Q: The target is the mutator protein MutT (7,8-dihydro-8-oxoguanine-triphosphatase) from Bacillota: MSIRNSAKAIIIKDGKLLCTKNKDQFGIFYLLPGGGQNKGENIIEALKRECKEEIGAEVEVGDLKFVRDYIGKNHEFKEWDSDVHQIEYMFICFLKGEINYEKANEKDAYQIGIEWIDLKNLKGVRIYPKKLSEVIKEDGSFEDIVYLGDVN

The starting design is a 72-residue minibinder: GKSLRQQVLDEFGHESPMRAAMRTVYYYLKMQGEKPKPDELTLDDVERTIETMEDEEFKEVFRRAVEGYKRR

Backbone model:
Amino acid sequence: MSIRNSAKAIIIKDGKLLCTKNKDQFGIFYLLPGGGQNKGENIIEALKRECKEEIGAEVEVGDLKFVRDYIGKNHEFKEWDSDVHQIEYMFICFLKGEINYEKANEKDAYQIGIEWIDLKNLKGVRIYPKKLSEVIKEDGSFEDIVYLGDVN
Amino acid sequence: GKSLRQQVLDEFGHESPMRAAMRTVYYYLKMQGEKPKPDELTLDDVERTIETMEDEEFKEVFRRAVEGYKRR
């Protein structure tokens, strides 16, 4: 089983983090916008493509901020995800214009919308990886660590 | 041959709509007291289980994922 690469956008505006809003049988959960890298594109190209597809947004890509492994057999969905191994690259991003969610043409299956989550409430929501609530501080600054480990 | 779970993972990856629907169905069945096995979950199992869920808006999300998979 191959290891997949994924790119995620950290977009902070007015003290809030942009997330996709998702629903499964356990309730509402949040993810950073983004998705898997296709063969033949670099990771920044993948991130820009995924933002257009998932949330209908153009983004300017800034610094690579965090990297995590997701090794599915070590986490809460291990019965289903035992074969999954993904590396996620999380970049600081800035919106170039307005979000046009109506034009998002490849939304995740769980996805029911997008939501700006107040950084002060980040620890109080179901977000994956949960580590985000520890490394993105309430004032919009970041912990000075890049590799987050195998987390979800 | 490969299970549906493995086929979907290999072709569409971890974050695909169909894989998300299948994972949701798997855990939904477990919550109902059943003992599903990940590699024995079939397309028919997924479709039938979605239709037993009570929240119509929730069901529609997964119906679309299954329809997308079938068009591949």

Where do they meet?

A: The binder lies against target loops around Gln25 and Tyr110, the stretch from Phe77 to Val84, and strands bearing Lys8 and Gln86. All structures and binding effects here are computed, not measured.

Q: What happens to affinity when Ala20→Met is introduced into the binder?

A: Predicted affinity rises sharply, and this mutant becomes the working design. In helix 2, alanine touches the target's Tyr110 and hydrogen-bonds to it through the backbone. Methionine only grazes the target's Phe29, while binder Thr24 gains contact with target Asp24. The longer side chain may fill space better, though these contacts hardly explain so large a gain.

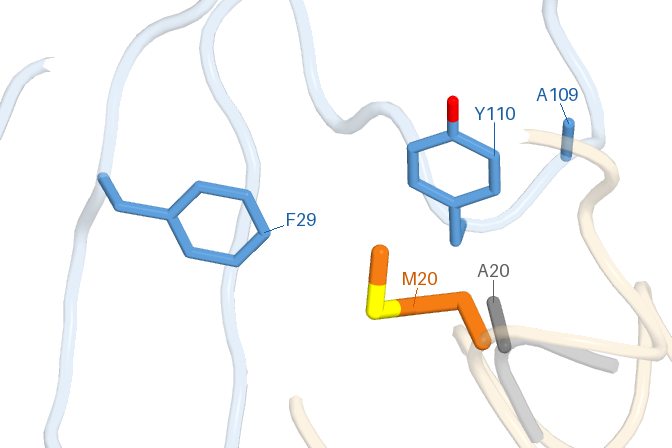
Ala20→Met, with the old side chain in gray, the new one in orange, and target residues Phe29, Ala109 and Tyr110 in blue. In every panel, a dashed line is a polar contact in that particular model; the description keeps to bonds found in a majority of the models.

Q: Explain what Met22→Ile does to binding.

A: It greatly impairs predicted binding. Both side chains rest on the target's Trp80 from helix 2, but binder Arg5, Leu9 and Arg19 lose contacts with target Ser82 or Asp83. Isoleucine branches near the backbone, which may shift how the helix sits.

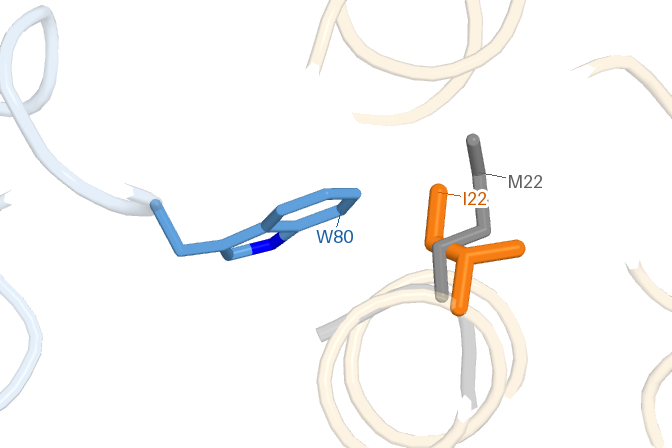
Met22→Ile beside the target's Trp80.

Q: True or false: the Arg19→Trp mutant would outperform the working design.

A: True, it is predicted to bind better, and the mutation is kept. Arginine, in helix 2, contacts the target's Trp80 and forms salt bridges with Asp81 and Asp83. Tryptophan gives up those bridges but lies against Trp80, Asp81 and Val84 and hydrogen-bonds to Asp81. A broad ring with a hydrogen-bond donor seems to suit this partly nonpolar, partly acidic patch.

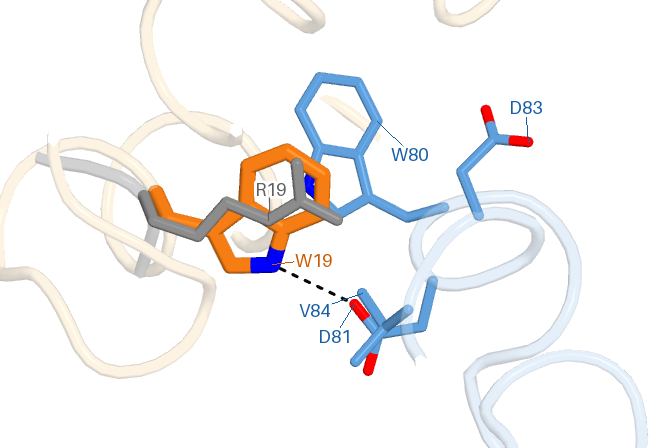
Arg19→Trp with target residues Trp80, Asp81, Asp83 and Val84.

Q: What happens to affinity with His14→Pro?

A: Computed affinity climbs steeply, so proline joins Met20 and Trp19 in the working design. This loop position trades contact with the target's Tyr70 and Gln86 for Arg4, keeping Val84. Binder Leu9 and Glu15 gain hydrogen bonds to target Arg4 and Ser6, respectively. Proline's rigidity may hold the loop in a shape that fits the site.

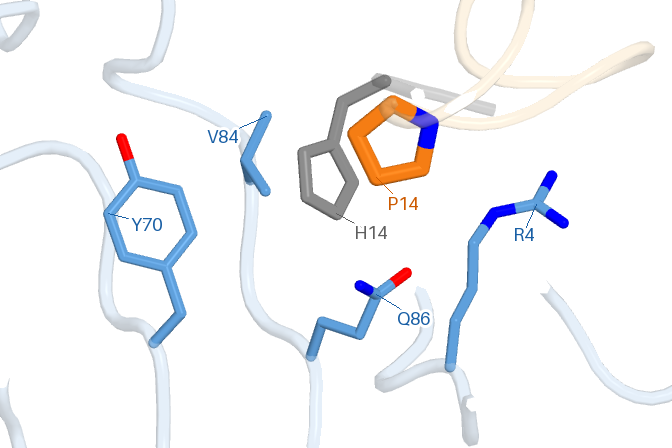
His14→Pro among target residues Arg4, Tyr70, Val84 and Gln86.

Q: What does Arg5→Leu do to binding?

A: It severely weakens modelled binding. From helix 1, arginine leans on the target's Trp80, hydrogen-bonds to that residue's backbone and to Ser82, and forms a salt bridge with Asp83. Leucine retains only the packing against Trp80, suggesting that nonpolar contact alone is insufficient here.

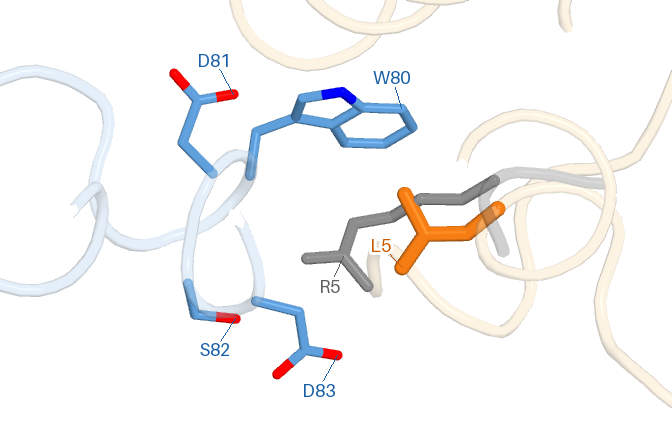
Arg5→Leu near target residues Trp80, Ser82 and Asp83.

Q: True or false: Glu15→Phe would improve on the working design.

A: False, it is expected to bind less well. The loop glutamate forms a salt bridge with the target's Lys8 and hydrogen bonds with Ser6 and Gln86. Phenylalanine instead sits against the target's Tyr70, Val84 and Gln86. The polar network appears more valuable, even though it puts a negative charge near target Glu88.

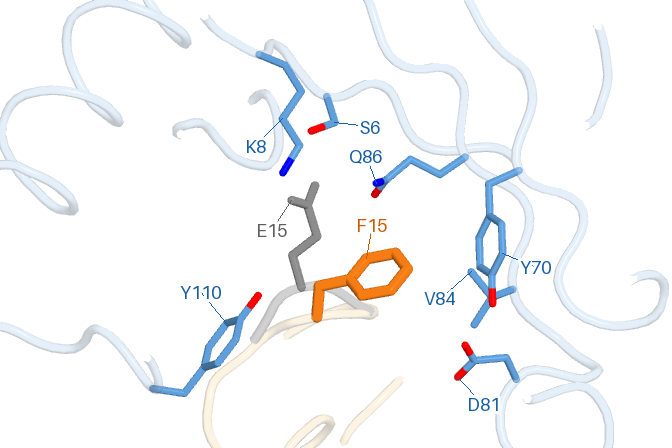
Glu15→Phe with target residues Ser6, Lys8, Tyr70, Val84 and Gln86.

Q: How does affinity respond to Leu9→Val?

A: Predicted affinity falls. Leucine, in helix 1, nestles against the target's Met1, Asp83 and Val84, with a backbone hydrogen bond to Arg4. Valine merely brushes Arg4 and Val84, probably because it is too short to span the gap.

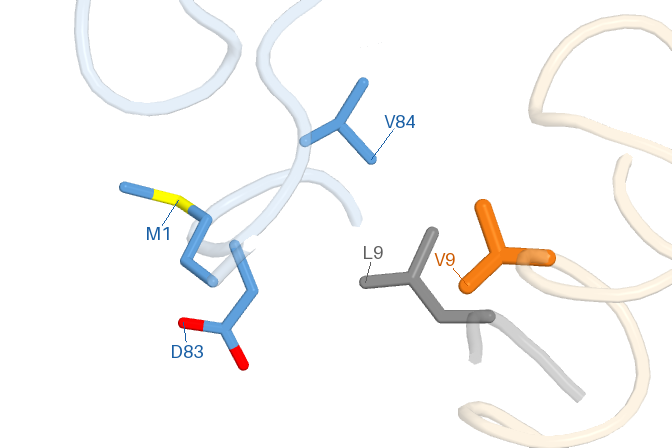
Leu9→Val facing target residues Met1, Asp83 and Val84.

Q: Explain the effect of Arg5→Gln on binding.

A: It impairs computed binding. Glutamine keeps both the packing against target Trp80 and the hydrogen bond to its backbone, but loses Ser82 and Asp83. That surviving bond may be why it costs less than leucine, while arginine's reach and charge still seem to matter.

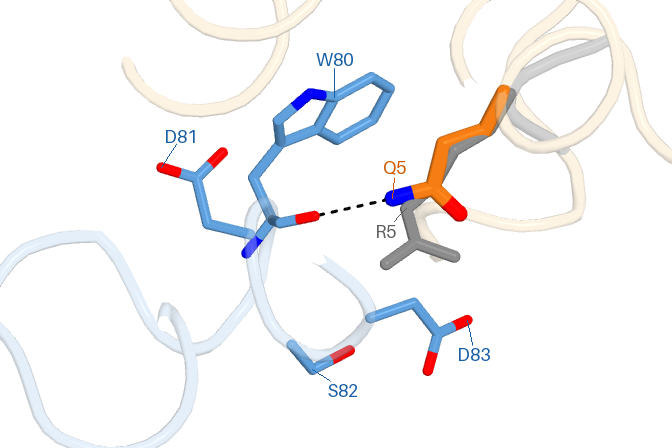
Arg5→Gln alongside target residues Trp80, Ser82 and Asp83.

Q: True or false: the Asp10→His mutant would bind better than the working design.

A: False, it is predicted to underperform. Either residue in this helix 1 position makes a backbone hydrogen bond to the target's Arg4, so that contact does not explain the drop. Removing a negative charge near Arg4 may contribute, as may binder Arg64 losing contacts with target Asp108, Ala109 and Gln111.

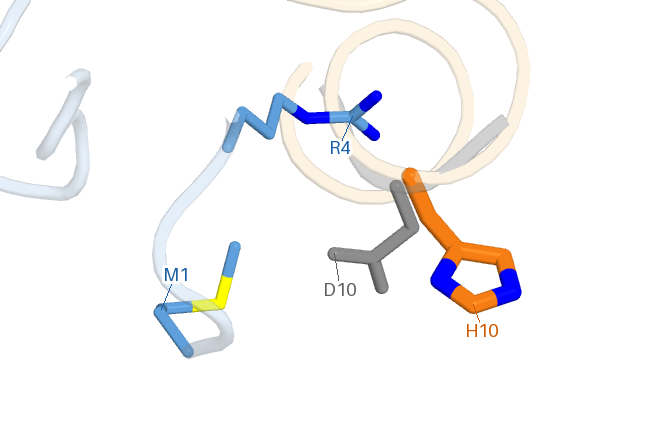
Asp10→His next to the target's Met1 and Arg4.

Q: What happens to affinity when Leu9→Ser is introduced?

A: Modelled affinity drops sharply. Serine only skims the target's Met1 and Arg4, giving up leucine's hold on Asp83 and Val84. Binder Glu15 also loses packing against target Gly35 and Gln86. Being both small and polar probably makes serine a poorer substitute than valine.

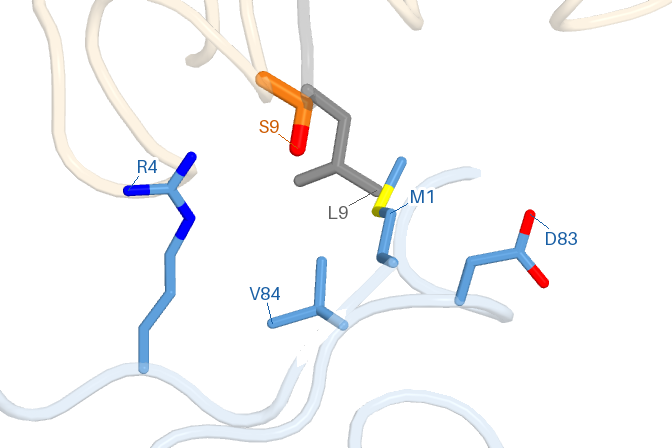
Leu9→Ser with target residues Met1, Arg4, Asp83 and Val84.

Q: What does Gly68→Tyr do to binding?

A: It weakens predicted binding. Glycine, in helix 4, scarcely reaches the target's Asp108, and tyrosine makes only glancing contact with Glu106. Meanwhile, binder Arg64 loses its packing against target Asp108 and its hydrogen bond to the Gln111 backbone. The ring may disturb this neighbor while adding little itself.

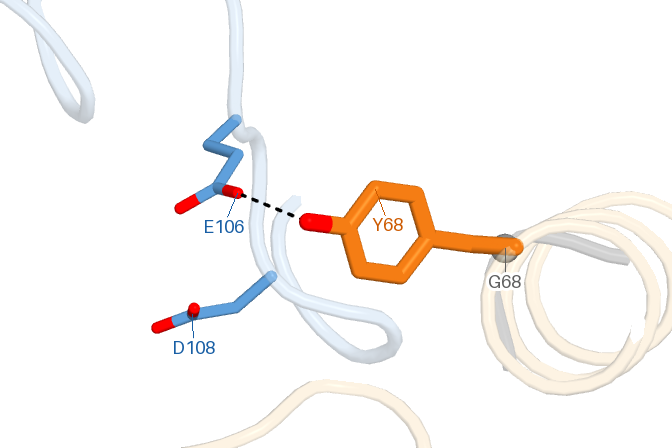
Gly68→Tyr near the target's Glu106 and Asp108.

Q: True or false: Tyr27→Trp would outperform the working design.

A: False, its computed binding is weaker. Tyrosine, in helix 2, fits among the target's Gln25, Phe77, Glu79 and Trp80, hydrogen-bonding to the backbones of the last three and to the Glu79 side chain. Tryptophan keeps only the Gln25 contact. Its larger ring lacks the hydroxyl that presumably anchors tyrosine here.

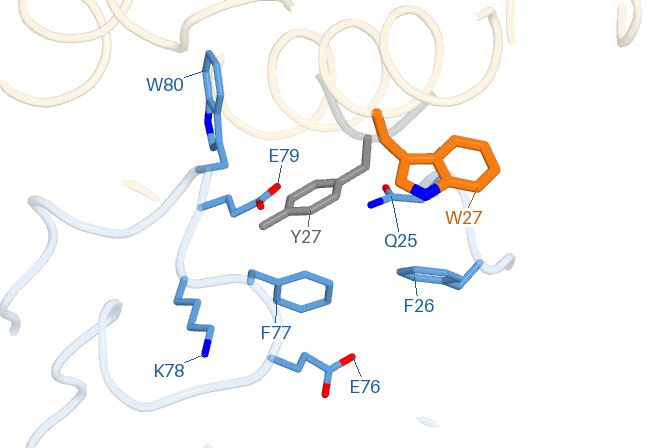
Tyr27→Trp among target residues Gln25, Phe77, Glu79 and Trp80.

Q: How does affinity change with Leu9→Ile?

A: It is predicted to fall. Isoleucine preserves the backbone hydrogen bond to the target's Arg4 but loses the packing against Met1, Asp83 and Val84. Since the two side chains are isomers, shape appears to matter as well as size and hydrophobicity.

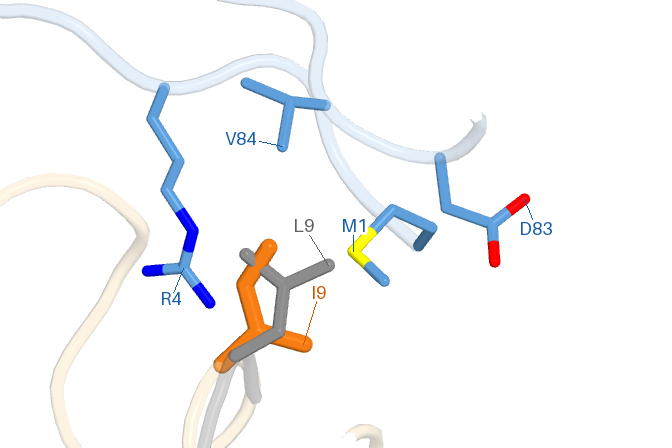
Leu9→Ile beside target residues Met1, Arg4, Asp83 and Val84.

Q: Explain what Tyr27→Glu does to binding.

A: It badly impairs modelled binding. Glutamate touches the target's Phe77 but makes none of tyrosine's hydrogen bonds, and it brings a negative charge close to target Glu79. That repulsion could explain why the loss exceeds tryptophan's.

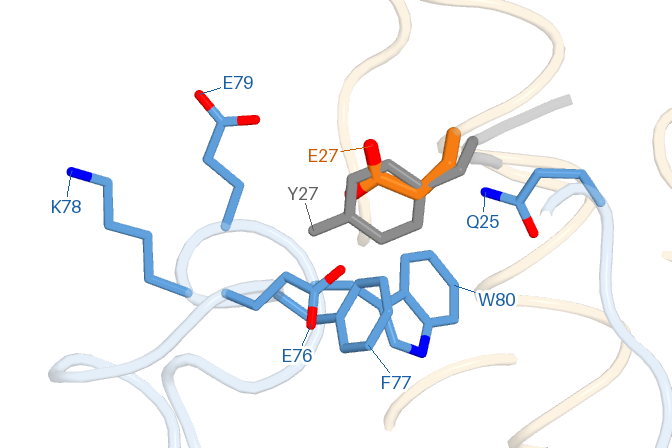
Tyr27→Glu with target residues Gln25, Phe77, Glu79 and Trp80.

Q: True or false: the Met20→Ser mutant would beat the working design.

A: False, weaker binding is predicted. In the working design, methionine lies against both Phe29 and Tyr110 of the target. Serine, like the original alanine, touches Tyr110 and hydrogen-bonds to it through the backbone, but misses Phe29. This supports the idea that methionine's reach is useful.

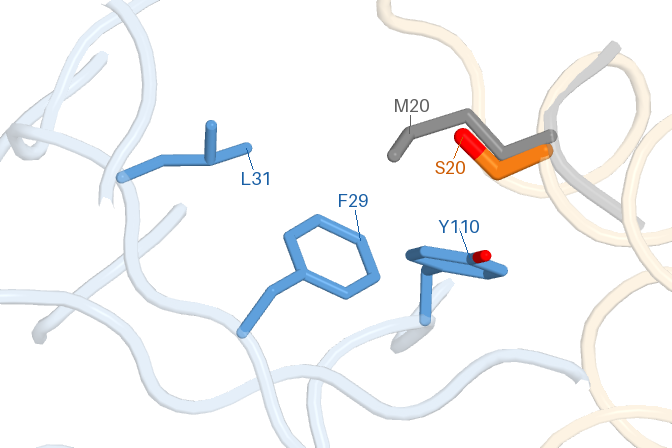
Met20→Ser near target residues Phe29, Leu31 and Tyr110.

Q: What happens to affinity with Arg72→Tyr?

A: Predicted affinity holds roughly steady, and arginine stays. At the binder's C-terminus, it only grazes the target's Glu106, and tyrosine finds no lasting contact. The position seems too peripheral for this mutation to matter.

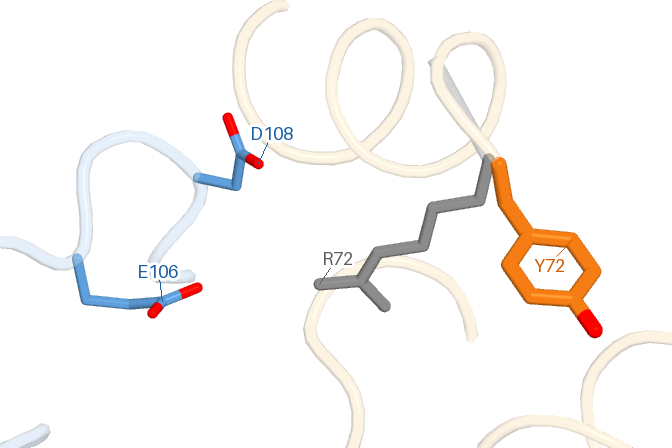
Arg72→Tyr with the target's Glu106 and Asp108.

Q: Which design ranks highest overall?

A: The one combining His14→Pro, Arg19→Trp and Ala20→Met. It is predicted to bind far better than the starting design, with a confidently modelled interface.

Its sequence is: GKSLRQQVLDEFGPESPMWMAMRTVYYYLKMQGEKPKPDELTLDDVERTIETMEDEEFKEVFRRAVEGYKRR

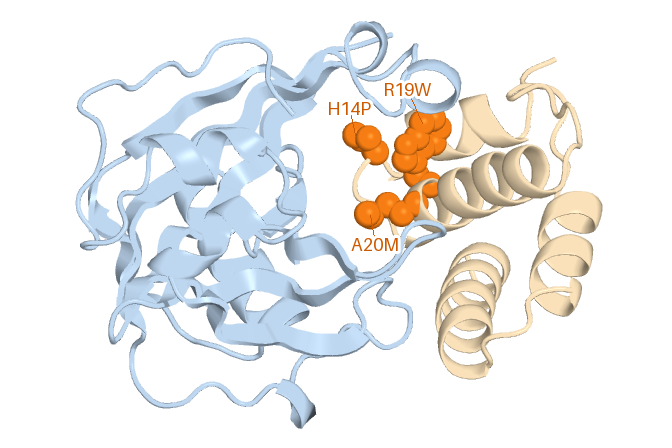
The whole final complex, with the target in pale blue, the binder in pale orange, and side chains that differ from the start as orange spheres.

Q: What does this target want from a binder?

A: The predictions favor a binder that surrounds the target's Trp80 while reaching the neighboring loops and strands. For packing, they favor leucine at binder position 9, proline at 14, tryptophan at 19, and long, unbranched methionines at 20 and 22. For polar contacts, they favor binder Arg5 pairing with target Asp83, binder Glu15 pairing with target Lys8, and binder Tyr27 hydrogen-bonding to the target backbone around Glu79. Aspartate is also preferred to histidine at binder position 10, for less clear reasons.

In the binder, they disfavor short side chains at 9 and 20, branching near the backbone at 9 and 22, uncharged replacements at 5 and 15, an acid or a larger ring at 27, and a bulky ring at 68.